# Substitutions in a minibinder against ADP-ribosyl-(dinitrogen reductase) hydrolase

The target was ADP-ribosyl-(dinitrogen reductase) hydrolase from Pseudomonadota.

Target sequence: MGIIISKQILEKLTDRHGVSEKEVHEAFDNRTGKLLFDLREQHATDPRTQWFIALTNHRRLLKVCFVPREGNVHIRTAYIASDEELRIYRAHGKPSDF

Starting binder: SQYEVASGPEGQAAAKLFFSIPFRRLSTAGSPAELARRQRIIFEHAKEFVKGASPEQKREVYAEAAAVGLDPDLLARLKREVQ

Folding the sequences together gives this model.
Amino acid sequence: MGIIISKQILEKLTDRHGVSEKEVHEAFDNRTGKLLFDLREQHATDPRTQWFIALTNHRRLLKVCFVPREGNVHIRTAYIASDEELRIYRAHGKPSDF
Amino acid sequence: SQYEVASGPEGQAAAKLFFSIPFRRLSTAGSPAELARRQRIIFEHAKEFVKGASPEQKREVYAEAAAVGLDPDLLARLKREVQ
Repeated sequence: MGIIISKQILEKLTDRHGVSEKEVHEAFDNRTGKLLFDLREQHATDPRTQWFIALTNHRRLLKVCFVPREGNVHIRTAYIASDEELRIYRAHGKPSDF
Repeated sequence: SQYEVASGPEGQAAAKLFFSIPFRRLSTAGSPAELARRQRIIFEHAKEFVKGASPEQKREVYAEAAAVGLDPDLLARLKREVQ
């Protein structure tokens, strides 16, 4: 039971988004807000993709998207949250530390 | 906004993982202050989870918190939430 990041996903996070595996784990450690569903149809998954925004230990605001499956958390993507995503998450996720 | 707080069986399954995974990572805290902060975060998630939980789920959450060694004061507070 844990966080699963495939090699292909990790390469994308590192190369395209400048996000390390360590930072993904930090985001899970530091999450203070709720988990949200991604209800946009182009991201349809089974089970549905969920997401949150959290600070890394060096205070980067990281958006993390995942699918819970077979007692594990499968990472779909992670990147620095946009201003729009921050507004949405503050309103609905209600984090306590940003 | 078109995004909604995750709920139902999918949301509950994810929420349970999201307090147990950080518990297993508590040994990665680099200072007493970081440990205390992360324990409080985990406590708040457990508290929120049990608000809508069945009696069986409440017992499971409390047992896991005790087994991973949640701070005694936080554990006592969680016990009041699951009663």

All structures and binding outcomes here were predicted by computation, and none was measured experimentally.

## Gln2 to Ile, Glu10 to Trp, Leu17 to Phe, Phe18 to Tyr

The predicted outcome was a large loss of binding, so the starting design remained the template. Binder Glu10 had formed a salt bridge with target Arg48, while Leu17 and Phe18 lay against a largely nonpolar target surface including Val73 and Phe66. The variant could not be placed reliably; removing the charge or crowding that surface may have contributed.

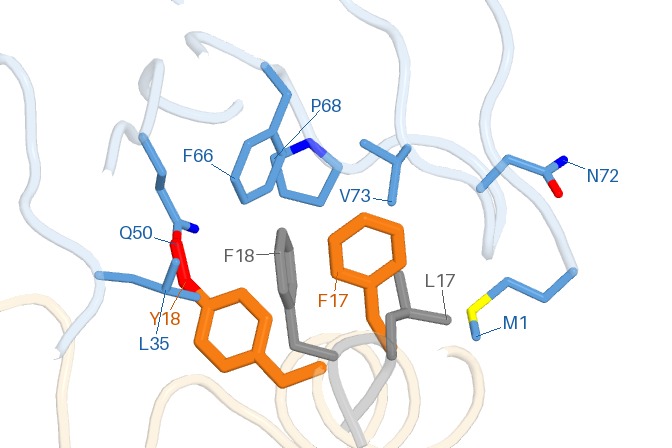
Phe18 to Tyr and Leu17 to Phe (old side chains gray, new orange) are shown with target Met1, Leu35, Phe66 and Val73 (blue). Here and below, any dashes link polar atoms that lie close in one sampled model; only those that persist from model to model count as bonds in the text.

## Tyr3 to Asn, Ala14 to Met, Leu17 to Tyr, Arg25 to Asn

Against the template, this variant was predicted to bind far more weakly, and no dependable complex emerged. Binder Tyr3 had rested on target Trp51 and Ile88, and Arg25 had paired with target Asp29. Asparagine offers neither a ring nor a positive charge, so both interactions probably suffered.

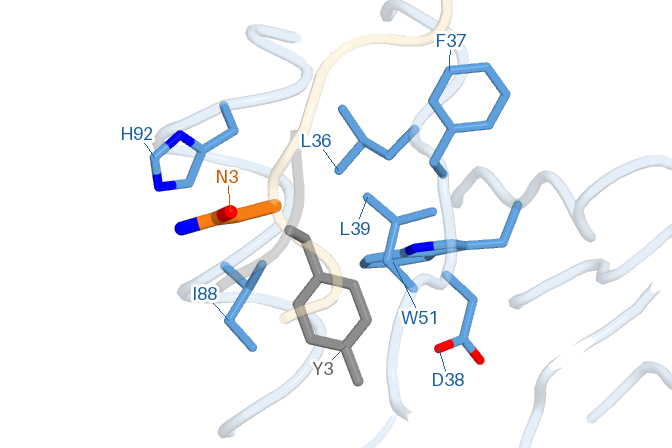
Tyr3 to Asn is shown with target Asp38, Trp51 and Ile88.

## Tyr3 to Glu, Glu10 to Arg, Glu34 to Arg

On this prediction, these substitutions would make binding far weaker. The binder's placement was uncertain, but the old contacts suggested two liabilities: Arg10 would face the like charge of target Arg48, and Glu3 would bring a carboxylate to nonpolar target Trp51 and Ile88.

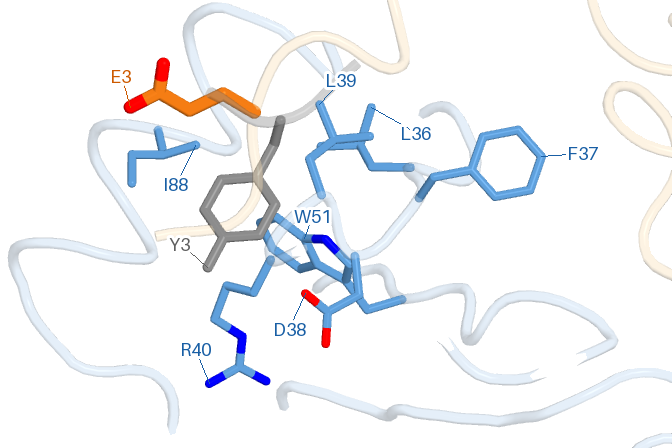
Tyr3 to Glu is shown with target Arg40, Trp51 and Ile88.

## Gln2 to Ile, Ala14 to Thr, Pro22 to Met

The outcome was a large gain in predicted binding, and this variant became the template. Where Gln2 had only grazed target Leu39, Ile2 formed a backbone hydrogen bond with it and leaned on target Arg40, apparently extending the pairing between binder and target strands. Thr14 kept alanine's contacts with target Phe66 and Pro68 and added a hydrogen bond to target Gln50. Met22 settled against target Phe28, which proline had scarcely reached. No single substitution could be credited.

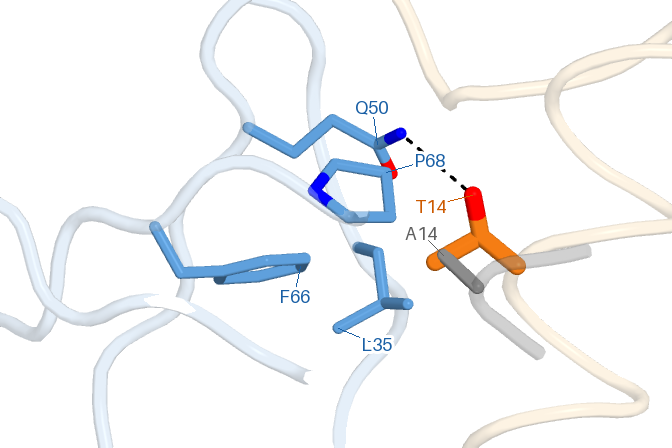
Ala14 to Thr is shown with target Gln50, Phe66 and Pro68.

## Leu17 to Gln, Arg37 to Tyr, His45 to Tyr

Relative to the new template, computed binding was far weaker. Gln17 lost leucine's contacts with target Pro68, Asn72 and Val73, perhaps because an amide suited that patch poorly. Tyr37 hydrogen-bonded to target Asp97 instead of Asn30, and Tyr45 lacked histidine's hydrogen bond to the backbone of target Arg31.

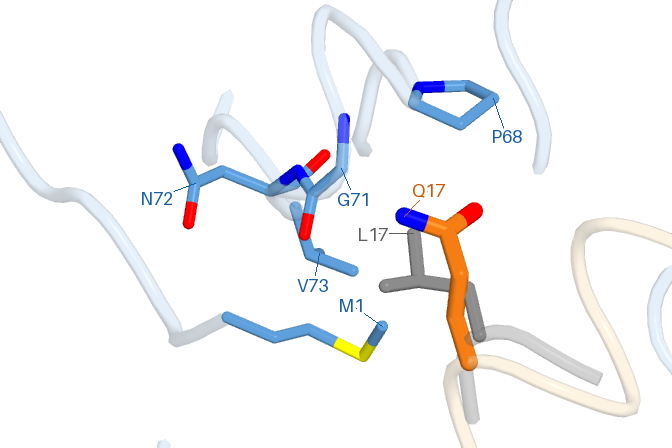
Leu17 to Gln is shown with target Met1, Pro68 and Val73.

## Tyr3 to Phe, Glu4 to Asp, Glu10 to Pro, Glu48 to Asp

As modelled, these substitutions would weaken binding. Phe3 still lay against target Trp51 and Ile88, but the shorter Asp4 no longer reached target Leu39. Pro10 gave up the salt bridge and hydrogen bond to target Arg48, a plausible source of the loss.

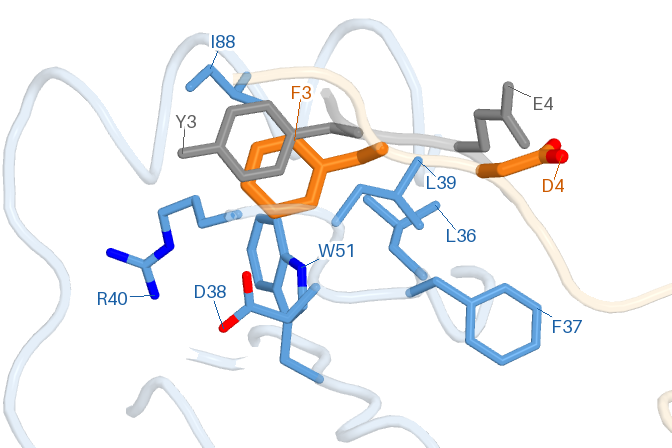
Tyr3 to Phe and Glu4 to Asp are shown with target Phe37, Leu39 and Trp51.

## Ala6 to Lys, Thr14 to Asn, Phe18 to His, Arg37 to Tyr

The predicted result was a loss of binding. Lys6 lost alanine's backbone hydrogen bond with target Leu35, which may have loosened the strand pairing. Asn14 kept only its hydrogen bond to target Gln50, and the more polar His18 no longer touched target Arg31 or Val73. Tyr37 again exchanged target Asn30 for Asp97.

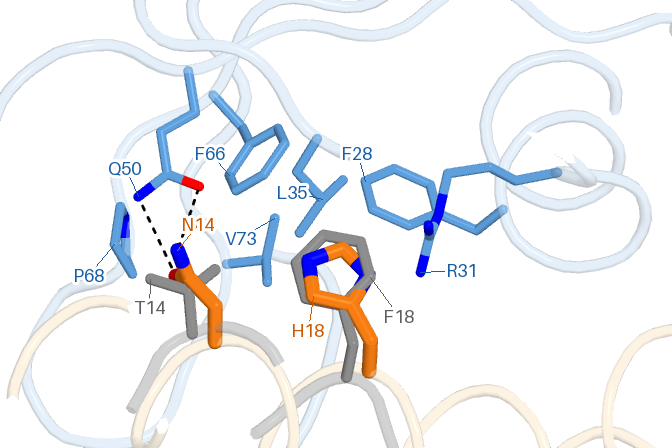
Phe18 to His and Thr14 to Asn are shown with target Phe28, Gln50 and Phe66.

## Ala6 to Val, Met22 to Tyr, Arg25 to Asn

Compared with the template, this variant was expected to bind more weakly. Val6 preserved the backbone bond to target Leu35, while Tyr22 traded contact with target Phe28 for a hydrogen bond to target Arg31. Asn25 replaced the salt bridge to target Asp29 with a hydrogen bond and lost arginine's packing, suggesting that length and charge mattered there.

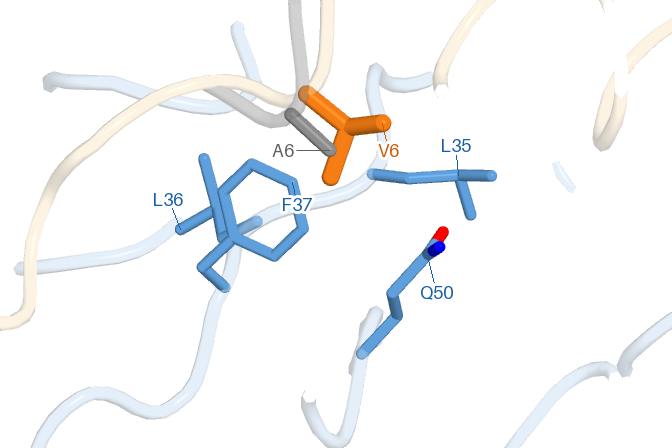
Ala6 to Val is shown with target Leu35, Phe37 and Gln50.

## Glu4 to Pro, Arg24 to Pro, Glu34 to His, Arg38 to Lys

By this prediction, binding would be far weaker. Pro4 retained a backbone bond with target Phe37 and Lys38 the salt bridge to target Asp29, although Pro24 lost touch with target Met1. These modest changes hardly explained the result; proline at position 24 may have disturbed the binder's first helix.

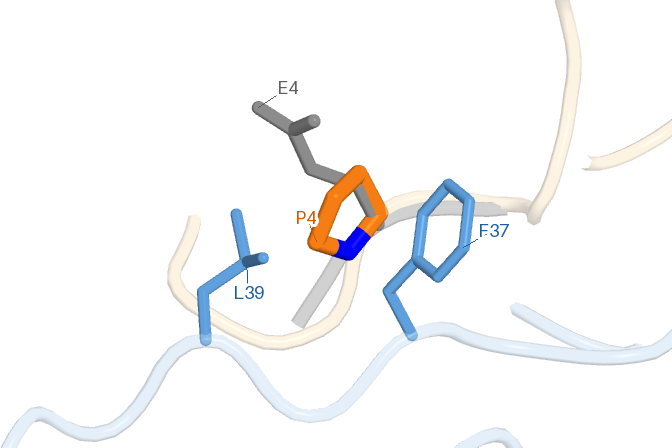
Glu4 to Pro is shown with target Phe37 and Leu39.

## Tyr3 to Ser, Ala6 to Lys, Ser20 to Asn, Glu34 to Asp

The computed outcome was a loss of binding. Ser3 hydrogen-bonded to target Trp51 but, unlike tyrosine, fell short of target Ile88. Lys6 again lacked the backbone bond to target Leu35. Since Asn20 stayed against target Met1 and Glu34 had been peripheral, the changes along the strand seemed the likelier cause.

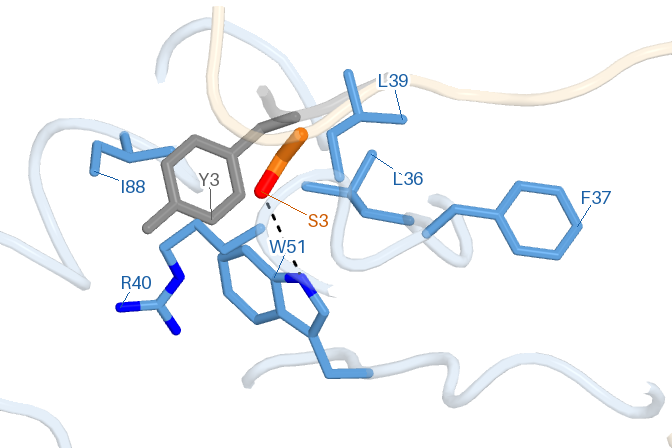
Tyr3 to Ser is shown with target Trp51 and Ile88.

## Ile2 to Val, Ala6 to Leu, Arg25 to Glu

Against the template, modelled binding was weaker. Val2 and Leu6 preserved their backbone hydrogen bonds, but Glu25 put a negative charge beside target Asp29, probably turning attraction into repulsion. Binder Thr14 also lost its hydrogen bond to target Gln50.

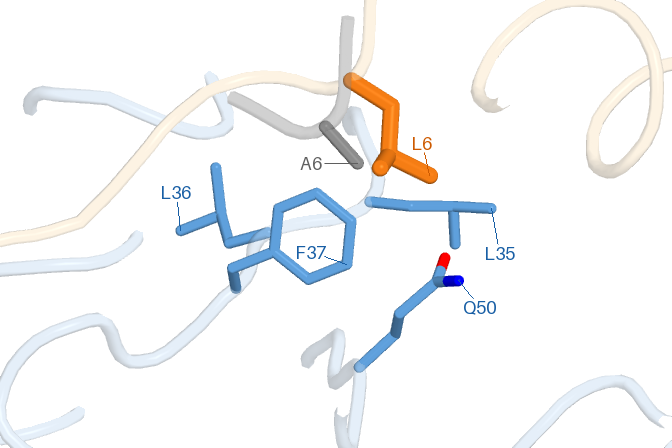
Ala6 to Leu is shown with target Leu35, Phe37 and Gln50.

## Tyr3 to Trp, Glu4 to Trp, Glu48 to Tyr

On this prediction, these substitutions would make binding far weaker, and no trustworthy arrangement was found. In the template, Tyr3 had lain on target Trp51 while Glu4 paired with the backbone of target Phe37. Adjacent tryptophans may have been too bulky for this strand.

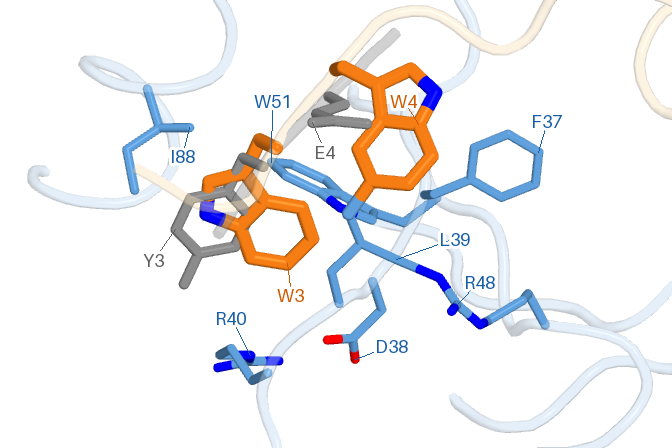
Tyr3 to Trp and Glu4 to Trp are shown with target Phe37, Leu39 and Trp51.

## Glu10 to Thr, Phe18 to Met, Arg38 to Lys, His45 to Asp

The outcome was a large predicted loss of binding. Thr10 lost glutamate's hold on target Arg48, and Met18 missed target Phe66 and Val73, which the aromatic ring had reached. New salt bridges, from Asp45 to target Arg31 and from Glu48 to target Lys34, apparently could not compensate.

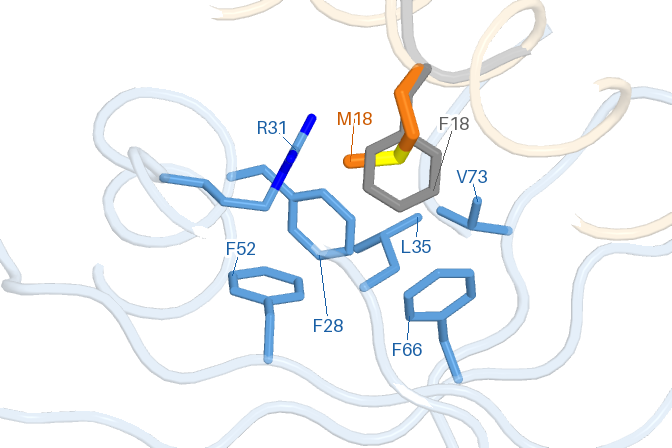
Phe18 to Met is shown with target Phe28, Phe66 and Val73.

## Val5 to Phe, Glu10 to Tyr, Thr28 to Ser, Ile41 to Phe

Relative to the template, predicted binding was far weaker, and the binder's position was unresolved. Val5 had fitted against target Lys34 and Leu36, and Ile41 against target Asn30 and Thr32. Phenylalanines may have crowded these sites, while Tyr10 removed the charge that had paired with target Arg48.

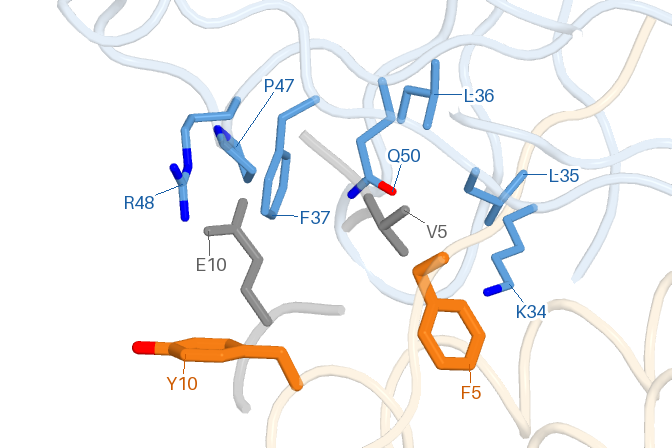
Glu10 to Tyr and Val5 to Phe are overlaid on the template's pose, with target Lys34, Leu36 and Arg48.

## Ile2 to Leu, Thr14 to Arg, Glu48 to Gly

As computed, these substitutions would greatly weaken binding. Leu2 reproduced isoleucine's contacts, but Arg14 lost the hydrogen bond to target Gln50 and may have been too long for the site. Glu48 had only brushed the target, although glycine there could have destabilized the binder's second helix.

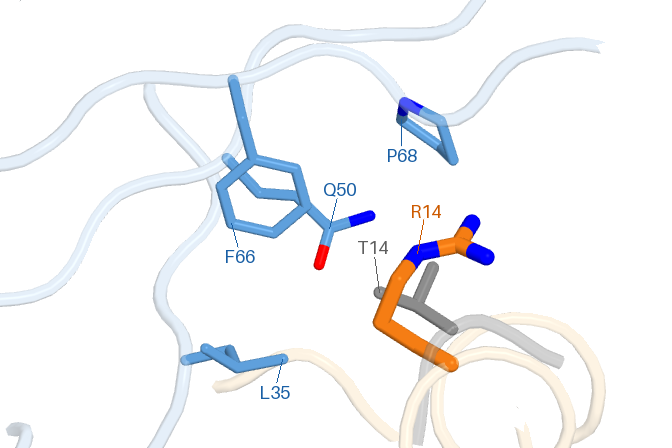
Thr14 to Arg is shown with target Leu35, Gln50 and Pro68.

## Thr14 to Ser, Met22 to Ser, Phe23 to Ile, Gly69 to Lys

The predicted outcome was a gain in binding, and this variant became the template. Ser14 kept the hydrogen bond to target Gln50 without threonine's packing, and Ser22 hardly reached target Phe28. Binder positions 23 and 69 made no lasting target contact before or after. The contacts did not explain the gain, but suggested that packing by Thr14 and Met22 was dispensable.

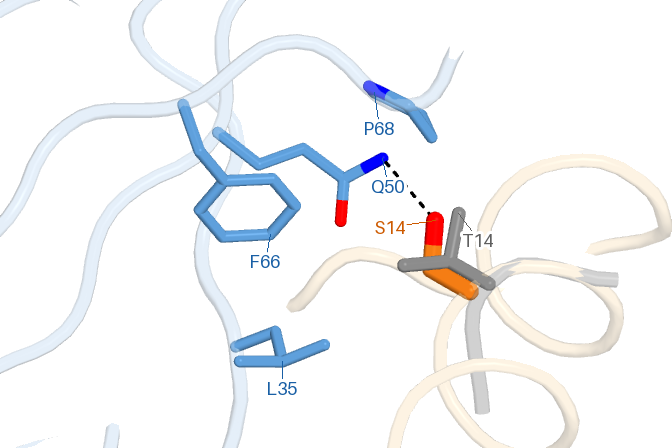
Thr14 to Ser is shown with target Gln50, Phe66 and Pro68.

## The resulting design and the target's preferences

The last variant was the best overall, with predicted binding far stronger than at the start. It carried Gln2 to Ile, Ala14 to Ser, Pro22 to Ser, Phe23 to Ile and Gly69 to Lys.

Final binder: SIYEVASGPEGQASAKLFFSISIRRLSTAGSPAELARRQRIIFEHAKEFVKGASPEQKREVYAEAAAVKLDPDLLARLKREVQ

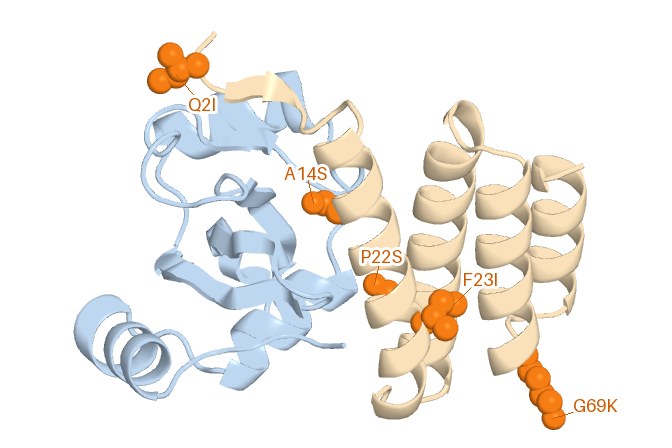
The whole final complex is shown with the target pale blue, the binder pale orange and side chains differing from the start as orange spheres.

Because substitutions always came in groups, preferences at individual positions remained inferences. The predictions favored backbone pairing of binder positions 2, 4 and 6 with target Leu39, Phe37 and Leu35, supported by an aliphatic residue at 2, tyrosine at 3 and alanine at 6. In the first helix, they favored a small hydroxyl side chain at 14 for target Gln50, and nonpolar Leu17, Phe18 and Ile21 over the target surface around Met1, Phe28, Phe66 and Val73. Complementary charges flanked this patch: Glu10 met target Arg48, while Arg25 and Arg38 met target Asp29. Binder Arg37, Ile41 and His45 held the target segment from Asn30 to Thr32.

The predictions disfavored variants that removed or reversed those charges, made position 17 or 18 more polar, crowded the strand or position 14, placed lysine at 6, or introduced proline or glycine into the helices.